The surface this nanobody covers is mostly helical, with hydrophobic side chains lying among polar and charged ones, and with loops completing the site. It belongs to a GntR family transcriptional regulator from Mageeibacillus indolicus.

The target sequence is: MFAIDFRSREPIYMQIKQQIIKLILTGVLKEDEQLPTVRQVSLDLNVNPNTVQKAYQQLDEAGFIYSLTGKGSFIAPLKNKNEVIERKITQELSKGVSQALTYDYTPKKIHEKTDECIDDWKNRNA

The nanobody starts out as: QVQLQESGGGLVQPGGSLRLSCAASGTGVIIFAMGWYRQAPGKERELVASILLEIKKKYAESVEGRFTISRDNVKNTLYLQMNSLKPEDTAMYYCRDLNTQSWGQGTQVTVSS

In silico complex, binder last:
Amino acid sequence: MFAIDFRSREPIYMQIKQQIIKLILTGVLKEDEQLPTVRQVSLDLNVNPNTVQKAYQQLDEAGFIYSLTGKGSFIAPLKNKNEVIERKITQELSKGVSQALTYDYTPKKIHEKTDECIDDWKNRNA
Amino acid sequence: QVQLQESGGGLVQPGGSLRLSCAASGTGVIIFAMGWYRQAPGKERELVASILLEIKKKYAESVEGRFTISRDNVKNTLYLQMNSLKPEDTAMYYCRDLNTQSWGQGTQVTVSS
């Protein structure tokens, strides 16, 4: 998920959560940076505050952010950042590989399709 | 995928102002984080300013106090107001979707007397 899409079947709180995780893992949001408040995000996106609060609560429970009473929510230090990234990538690739094997793709064809996806990404981001 | 198109660059004298715009395609889609980058000749692209939604703004030290980033979620448009321009601000300016890491095509800003 790359943007907040109100037409998506993905719940809005999940989209907010995934966007923030992406920004943390890529270093756009750095340790101890303050996030916008639940209220600020709720007003800006025109969504129920409980939706934003749910996303922030789950980020806190997962150790991506921490809260200071009366001060707000902040980016937490991540001890196992590389393991988190690797696990996420493995999960996504596993989904694609499982589908390909279900349709009787050979390992060779799976590799070829993966190479094509890499090339497409490079062309999009060149 | 979101497509980005910058505009508003040009030639300006030192001390002048320019306003850059970046139109993002997509209806019903709000890009959570966006940024402006610049690349001077012979240098790497550097972050100039970033913004979360319409709310949290960050600036490179070299432009803080002179540049203002903003955006309009409804229009899917990102802005950079550049005041008190210096020759050192001369660069190609790029809009970036920080979630997808997609770039725009760039708009040239030249500050010269």
């Amino acid at each position: 998920m790359f943007a907040i899409d109100f037409r998506s079947r993905e719940p809005i709180y999940m989209q907010i959560k995934q966007q923030i995780i992406k920004l943390i893992l890529t270093g756009v949001l750095k340790e101890d940076e303050q996030l916008p408040t639940v209220r600020q995000v709720s007003l800006d996106l025109n969504v129920n505050p409980n939706t934003v609060q749910k996303a922030y609560q789950q980020l806190d429970e997962a150790g991506f952010i921490y809260s200071l009473t009366g001060k707000g929510s902040f980016i937490a230090p991540l001890k196992n950042k590389n393991e988190v990234i690797e696990r996420k990538i493995t999960q996504e690739l596993s989904k694609g590989v499982s589908q390909a094997l279900t349709y009787d793709y050979t390992p060779k064809k799976i590799h070829e399709k993966t190479d094509e996806c890499i090339d497409d990404w490079k062309n999009r981001n060149a | 995928q979101v497509q980005l198109q910058e505009s508003g660059g040009g030639l300006v004298q030192p001390g002048g102002s320019l306003r850059l715009s970046c139109a993002a395609s997509g209806t019903g889609v709000i890009i959570f984080a966006m940024g402006w980058y610049r690349q001077a000749p012979g240098k790497e692209r550097e972050l100039v300013a970033s913004i979360l939604l319409e709310i949290k703004k960050k600036y490179a030290e070299s432009v803080e106090g002179r540049f203002t980033i903003s955006r309009d979620n409804v229009k899917n448009t990102l802005y950079l107001q550049m005041n008190s321009l210096k020759p050192e601000d001369t660069a190609m300016y790029y809009c970036r979707d920080l979630n997808t890491q997609s770039w725009g095509q760039g708009t040239q800003v030249t500050v010269s007397s």

All structures and binding effects described here are computed, not measured. Residues are numbered sequentially along each chain, without an antibody numbering scheme. Each mutant is built on the running best and compared with it.

Here is the call for E54S: predicted binding is up. The binder's Glu54, in CDR2, holds a negative charge close to the target's Asp44. Serine keeps the backbone hydrogen bond to Asp44 and adds one from its side chain, so the gain probably comes from trading repulsion for attraction. This mutant becomes the running best.

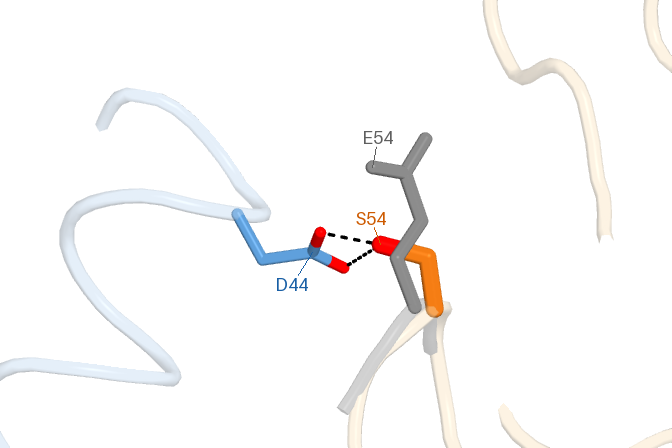
E54S beside the target's Asp44, with the old side chain in gray, the new one in orange and the target in blue. The close-ups each come from a single predicted structure, whose polar contacts are dashed; the description keeps to bonds found in a majority of the models.

The I55Y mutation severely compromises predicted affinity for the target. Ile55, next along CDR2, nestles against the target's Pro36, Gln40, Val41 and Asp44. With tyrosine there, the nanobody cannot be placed reliably on the target. A plausible reading is that the long aromatic side chain overfills a spot suited to isoleucine, which stays.

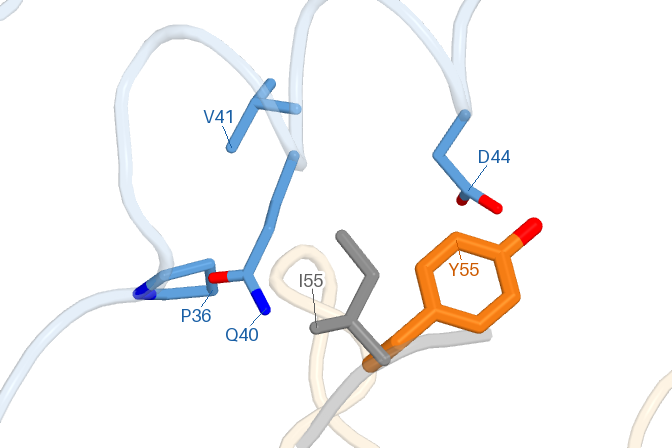
I55Y laid onto the earlier design's pose, with the target's Pro36, Gln40, Val41 and Asp44.

Applied to this binder, G28R/L53G/N99R is predicted to be highly detrimental to binding. In the running best, Gly28 in CDR1 pairs backbones with the target's Phe6, Leu53 in CDR2 rests on its Val41 and Leu45, and Asn99 in CDR3 hydrogen-bonds to its Gln19 and Lys22. The mutant yields no trustworthy complex. Lost hydrophobic packing or either bulky arginine could be responsible.

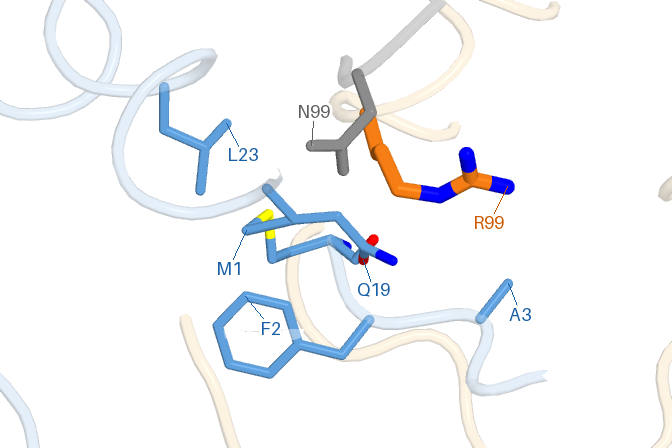
N99R with the target's Met1, Phe2, Ala3, Gln19 and Leu23.

If we introduce F32L/L53F/N99V, what we expect to see is tighter binding. In CDR1, Leu32 covers less of the target than phenylalanine did, but still meets Ile16 and Gln19 and gains a backbone hydrogen bond to the latter. The binder's Phe53 keeps the target's Val41 and Leu45 and also reaches Pro36. In CDR3, Val99 gives up asparagine's hydrogen bonds and lies against the target's Gln19, Lys22 and Leu23. Better hydrophobic fit is a likely reason, though no single mutation can take the credit. All three join the running best.

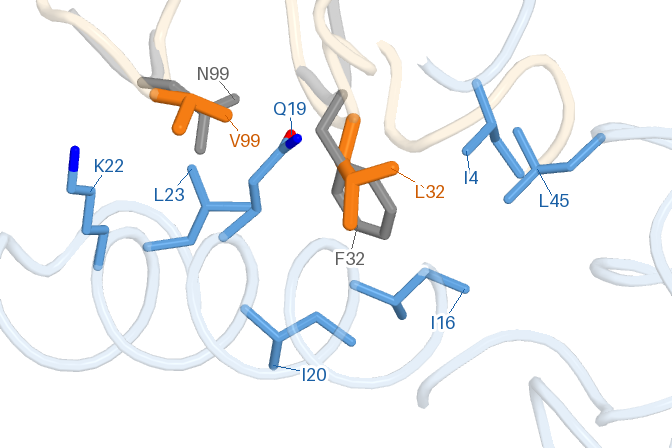
F32L and N99V among target residues including Ile16, Gln19, Lys22 and Leu23.

Let's talk about L32F/A33F/F53T. It is predicted to hurt binding badly, and no dependable arrangement of the two proteins emerges. The binder's Ala33 already touches the target's Leu23, so a ring there may crowd the interface, while threonine at 53 offers much less hydrophobic surface. Phenylalanine at 32 is a weaker suspect, since the starting design accommodates it.

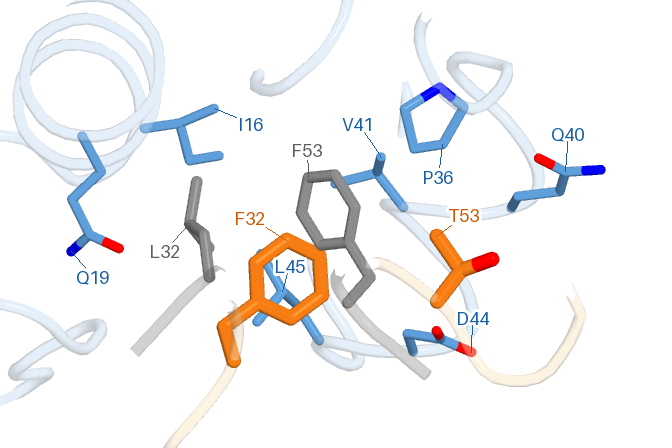
L32F and F53T among target residues including Ile16, Gln19, Pro36, Val41 and Leu45.

For I55Q, the call is that predicted binding is sharply down. The modelling no longer settles on a bound position. Glutamine is close to isoleucine in size, but it would bring a polar amide up against the target's Pro36 and Val41. Together with the tyrosine result, this suggests that the spot prefers something both compact and nonpolar.

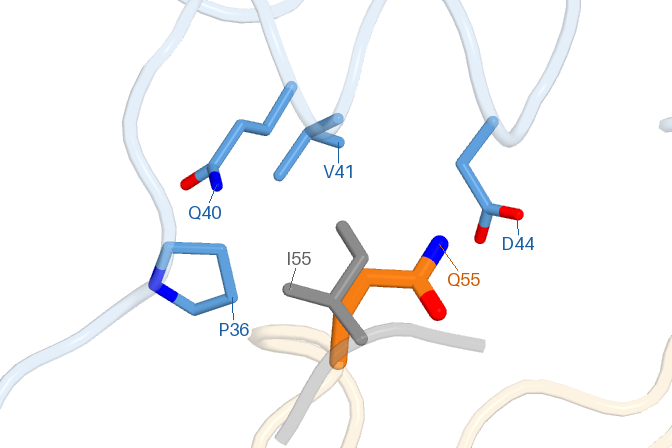
I55Q laid onto the earlier design's pose, beside the target's Pro36, Gln40, Val41 and Asp44.

The L32V/F53Y/K58N mutations greatly compromise computed affinity. The binder's Val32 loses the target's Ile16 and touches Ile4 instead, and Tyr53 loses the target's Pro36. In CDR2, Asn58 gives up lysine's salt bridge to the target's Glu33 and its hydrogen bond to the Val28 backbone. The binder's Ser54 and Ile55 also shed contacts with the target's Asp44, although framework Arg71 gains a salt bridge to it. The blame cannot be pinned on any one mutation.

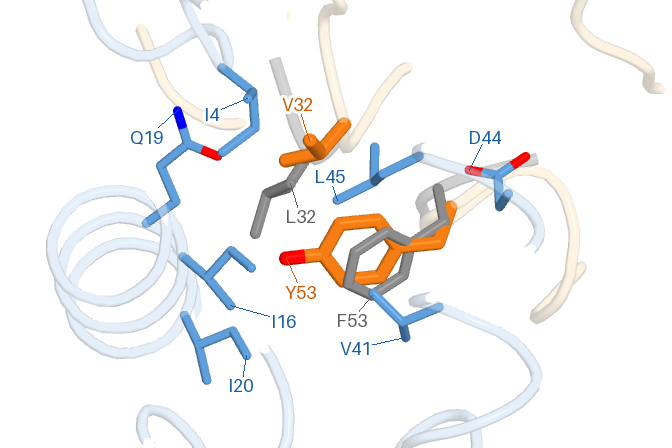
F53Y and L32V with target residues including Ile4, Ile16, Gln19, Val41 and Leu45.

Applied to the running best, L98W is predicted to be detrimental to binding. Tryptophan in CDR3 leans on the target's Val28 just as leucine does, but the nanobody shifts. The binder's Leu32 and Leu52 come away from the target's Ile16 and Pro36, respectively, and Phe53 trades the target's Leu45 for Ile20. Making room for the larger ring seems to disturb packing elsewhere.

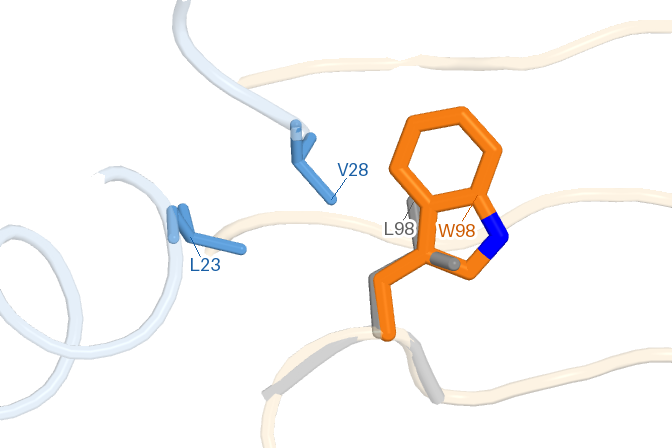
L98W next to the target's Leu23 and Val28.

If we introduce K56S, what we see is roughly steady predicted binding. Lys56 in CDR2 hydrogen-bonds to the backbone of the target's Gln34 and lies along Pro36, whereas serine only grazes them. Those contacts apparently add little, perhaps because holding a flexible lysine still has its own cost. With no clear gain, Lys56 stays.

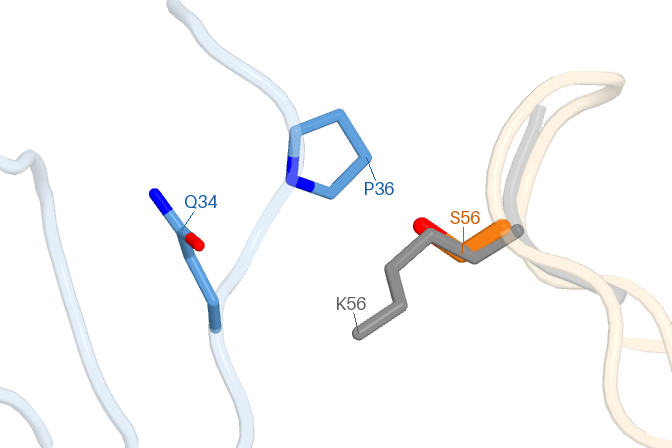
K56S beside the target's Gln34 and Pro36.

Let's talk about T100R. It is predicted to help binding. Thr100 in CDR3 has no consistent partner on the target, and arginine merely brushes Gln19 and Lys22. Meanwhile, the binder's Leu52 and Leu98 lose touch with the target's Pro36 and Val28. The contacts do not explain the improvement, but Arg100 is carried forward.

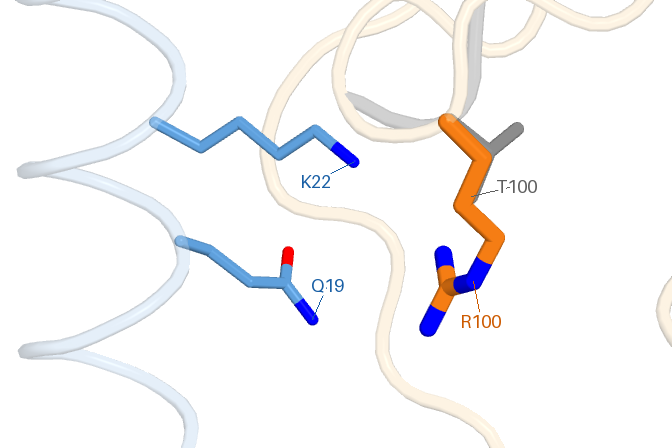
T100R with the target's Gln19 and Lys22.

Here is the call for G28A/F53G/R100L: modelled binding is far down, with no credible complex to inspect. In the running best, Gly28 and Arg100 only skim the target, while Phe53 sits against its Pro36, Val41 and Leu45. Removing that ring is the obvious suspect, but the mutant also undoes the helpful arginine and restricts the backbone at 28.

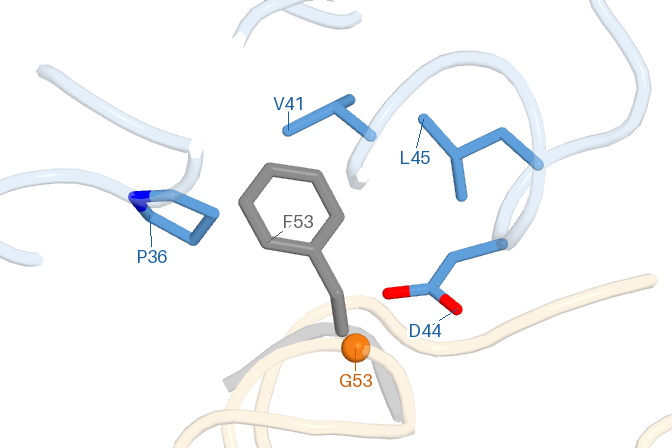
F53G with the target's Pro36, Val41, Asp44 and Leu45.

The F53N/I55M/V99E mutations heavily compromise expected affinity, and again the binder's placement is uncertain. Asparagine and methionine replace the CDR2 side chains that cover the target's Pro36 and Val41, while glutamate puts a charge where valine meets its Gln19 and Leu23. Polar groups on hydrophobic surfaces are probably costly, though the individual effects cannot be separated.

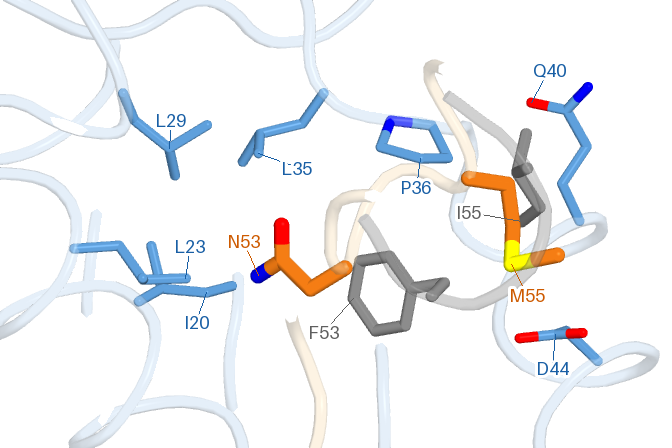
F53N and I55M laid onto the earlier design's pose, with target residues including Leu35, Pro36, Gln40 and Asp44.

Applied to this binder, V29G is predicted to be about neutral for binding. Val29 in CDR1 makes no lasting contact, and glycine only flits past the target's Ala3, Asp5 and Gln15. The nanobody repositions, and its Ile30 gains a backbone hydrogen bond to the target's Ala3, plus packing against Ile4 and Gln15. These new contacts bring no clear advantage, so Val29 remains.

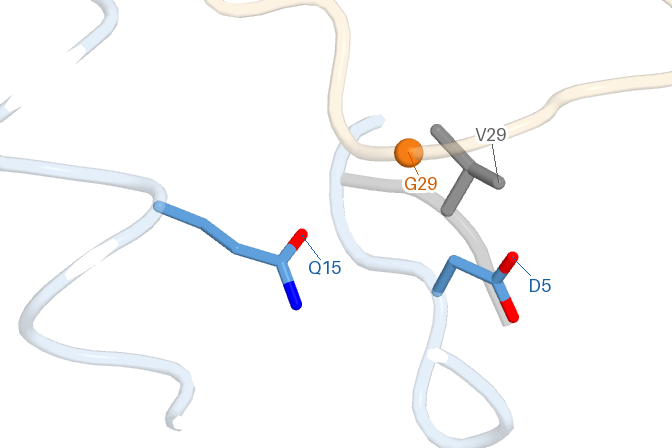
V29G near the target's Asp5 and Gln15.

If we introduce V99M, what we expect to see is much looser binding. Valine rests on the target's Gln19 and Leu23, but methionine meets Phe2 instead, and the binder moves. CDR1 picks up contacts near the target's N-terminus, while its Ile30 and Leu32 lose their backbone hydrogen bonds to Gln19 and Leu32 leaves the target's Ile16. The longer side chain may not fit valine's seat on the helix.

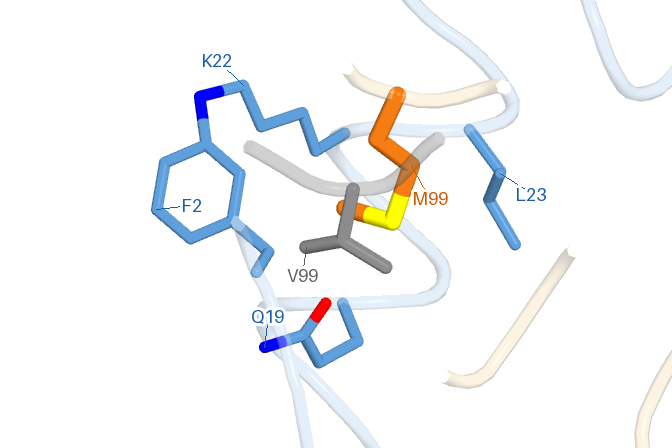
V99M with the target's Phe2, Gln19, Lys22 and Leu23.

Let's talk about T27Y. It leaves predicted binding essentially unchanged. Thr27 in CDR1 has no stable hold on the target, whereas tyrosine lies against Arg7, and the binder's Lys58 regains a hydrogen bond to the target's Val28 backbone. The tyrosine contact may be too peripheral to matter, and the mutation is not kept.

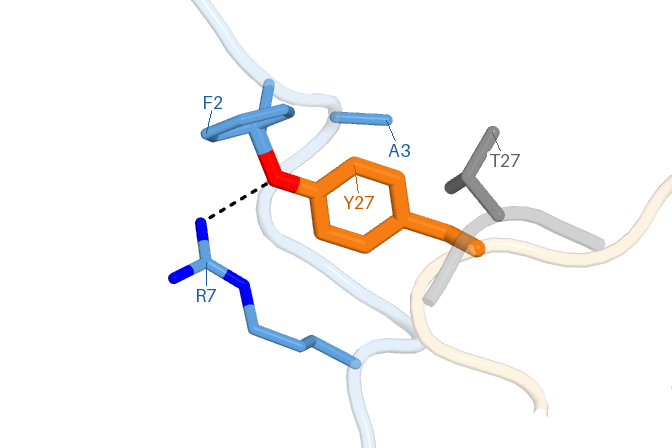
T27Y near the target's Phe2, Ala3 and Arg7.

For L32R, the call is that predicted binding is down. In the running best, Leu32 tucks against the target's Ile16, Gln19 and Ile20. Arginine abandons that patch and makes only glancing contact with Asp44. The binder's Ile31 steps in at Ile16 and Gln19, but Ile30, Ser54 and Ile55 all lose interactions with the target. A charge is probably unwelcome between the target's isoleucines, and Leu32 stays.

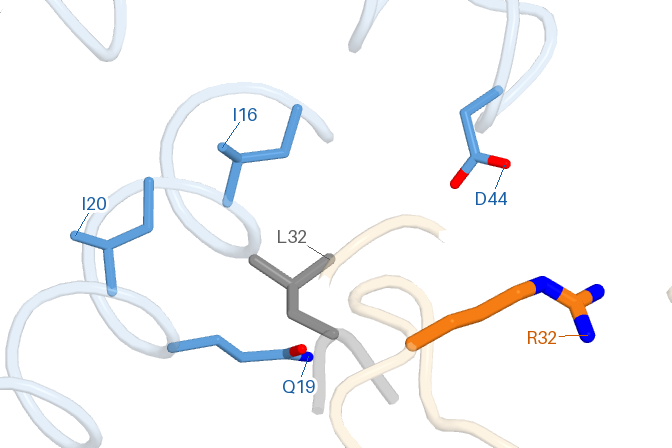
L32R with the target's Ile16, Gln19, Ile20 and Asp44.

The overall best design carries F32L/L53F/E54S/N99V/T100R. It is predicted to bind far better than the starting nanobody, although confidence in its modelled interface is only moderate.

Its sequence is: QVQLQESGGGLVQPGGSLRLSCAASGTGVIILAMGWYRQAPGKERELVASILFSIKKKYAESVEGRFTISRDNVKNTLYLQMNSLKPEDTAMYYCRDLVRQSWGQGTQVTVSS

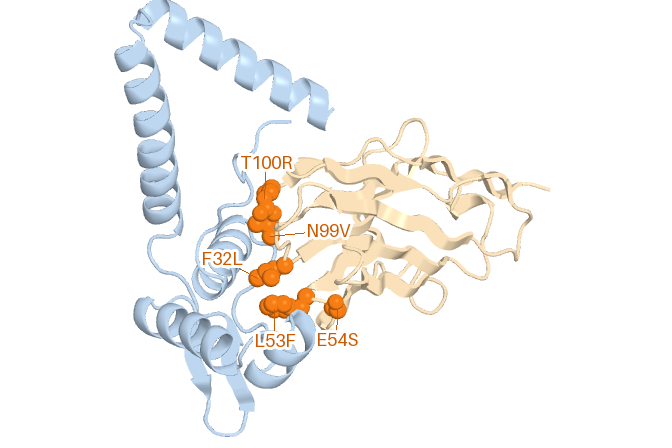
The final complex, with the target in pale blue, the binder in pale orange and the side chains that differ from the start as orange spheres.

The predictions favor a binder that covers two hydrophobic patches with well-sized side chains. On the target's Pro36, Val41 and Leu45, that means a large nonpolar residue such as phenylalanine at binder position 53 and a compact, branched one such as isoleucine at 55. On the helix bearing the target's Ile16, Gln19, Ile20 and Leu23, it means leucine at binder position 32, a small residue at 33 and valine at 99. The evidence for 33 and 53 is less direct, since they change only alongside other positions.

Around those patches, the favored design offers polar partners: backbone hydrogen bonds from Ile30 and Leu32 to the target's Gln19, an uncharged serine at 54 for its Asp44, and lysine at 58 for its Glu33. Arginine at 100 is favored for reasons that remain unclear, while positions 27, 29 and 56 tolerate the substitutions tried. The predictions argue against an acidic side chain facing Asp44, arginine at 32, a polar or bulky residue at 55, oversized residues at 98 or 99 and, more tentatively, anything small or polar at 53.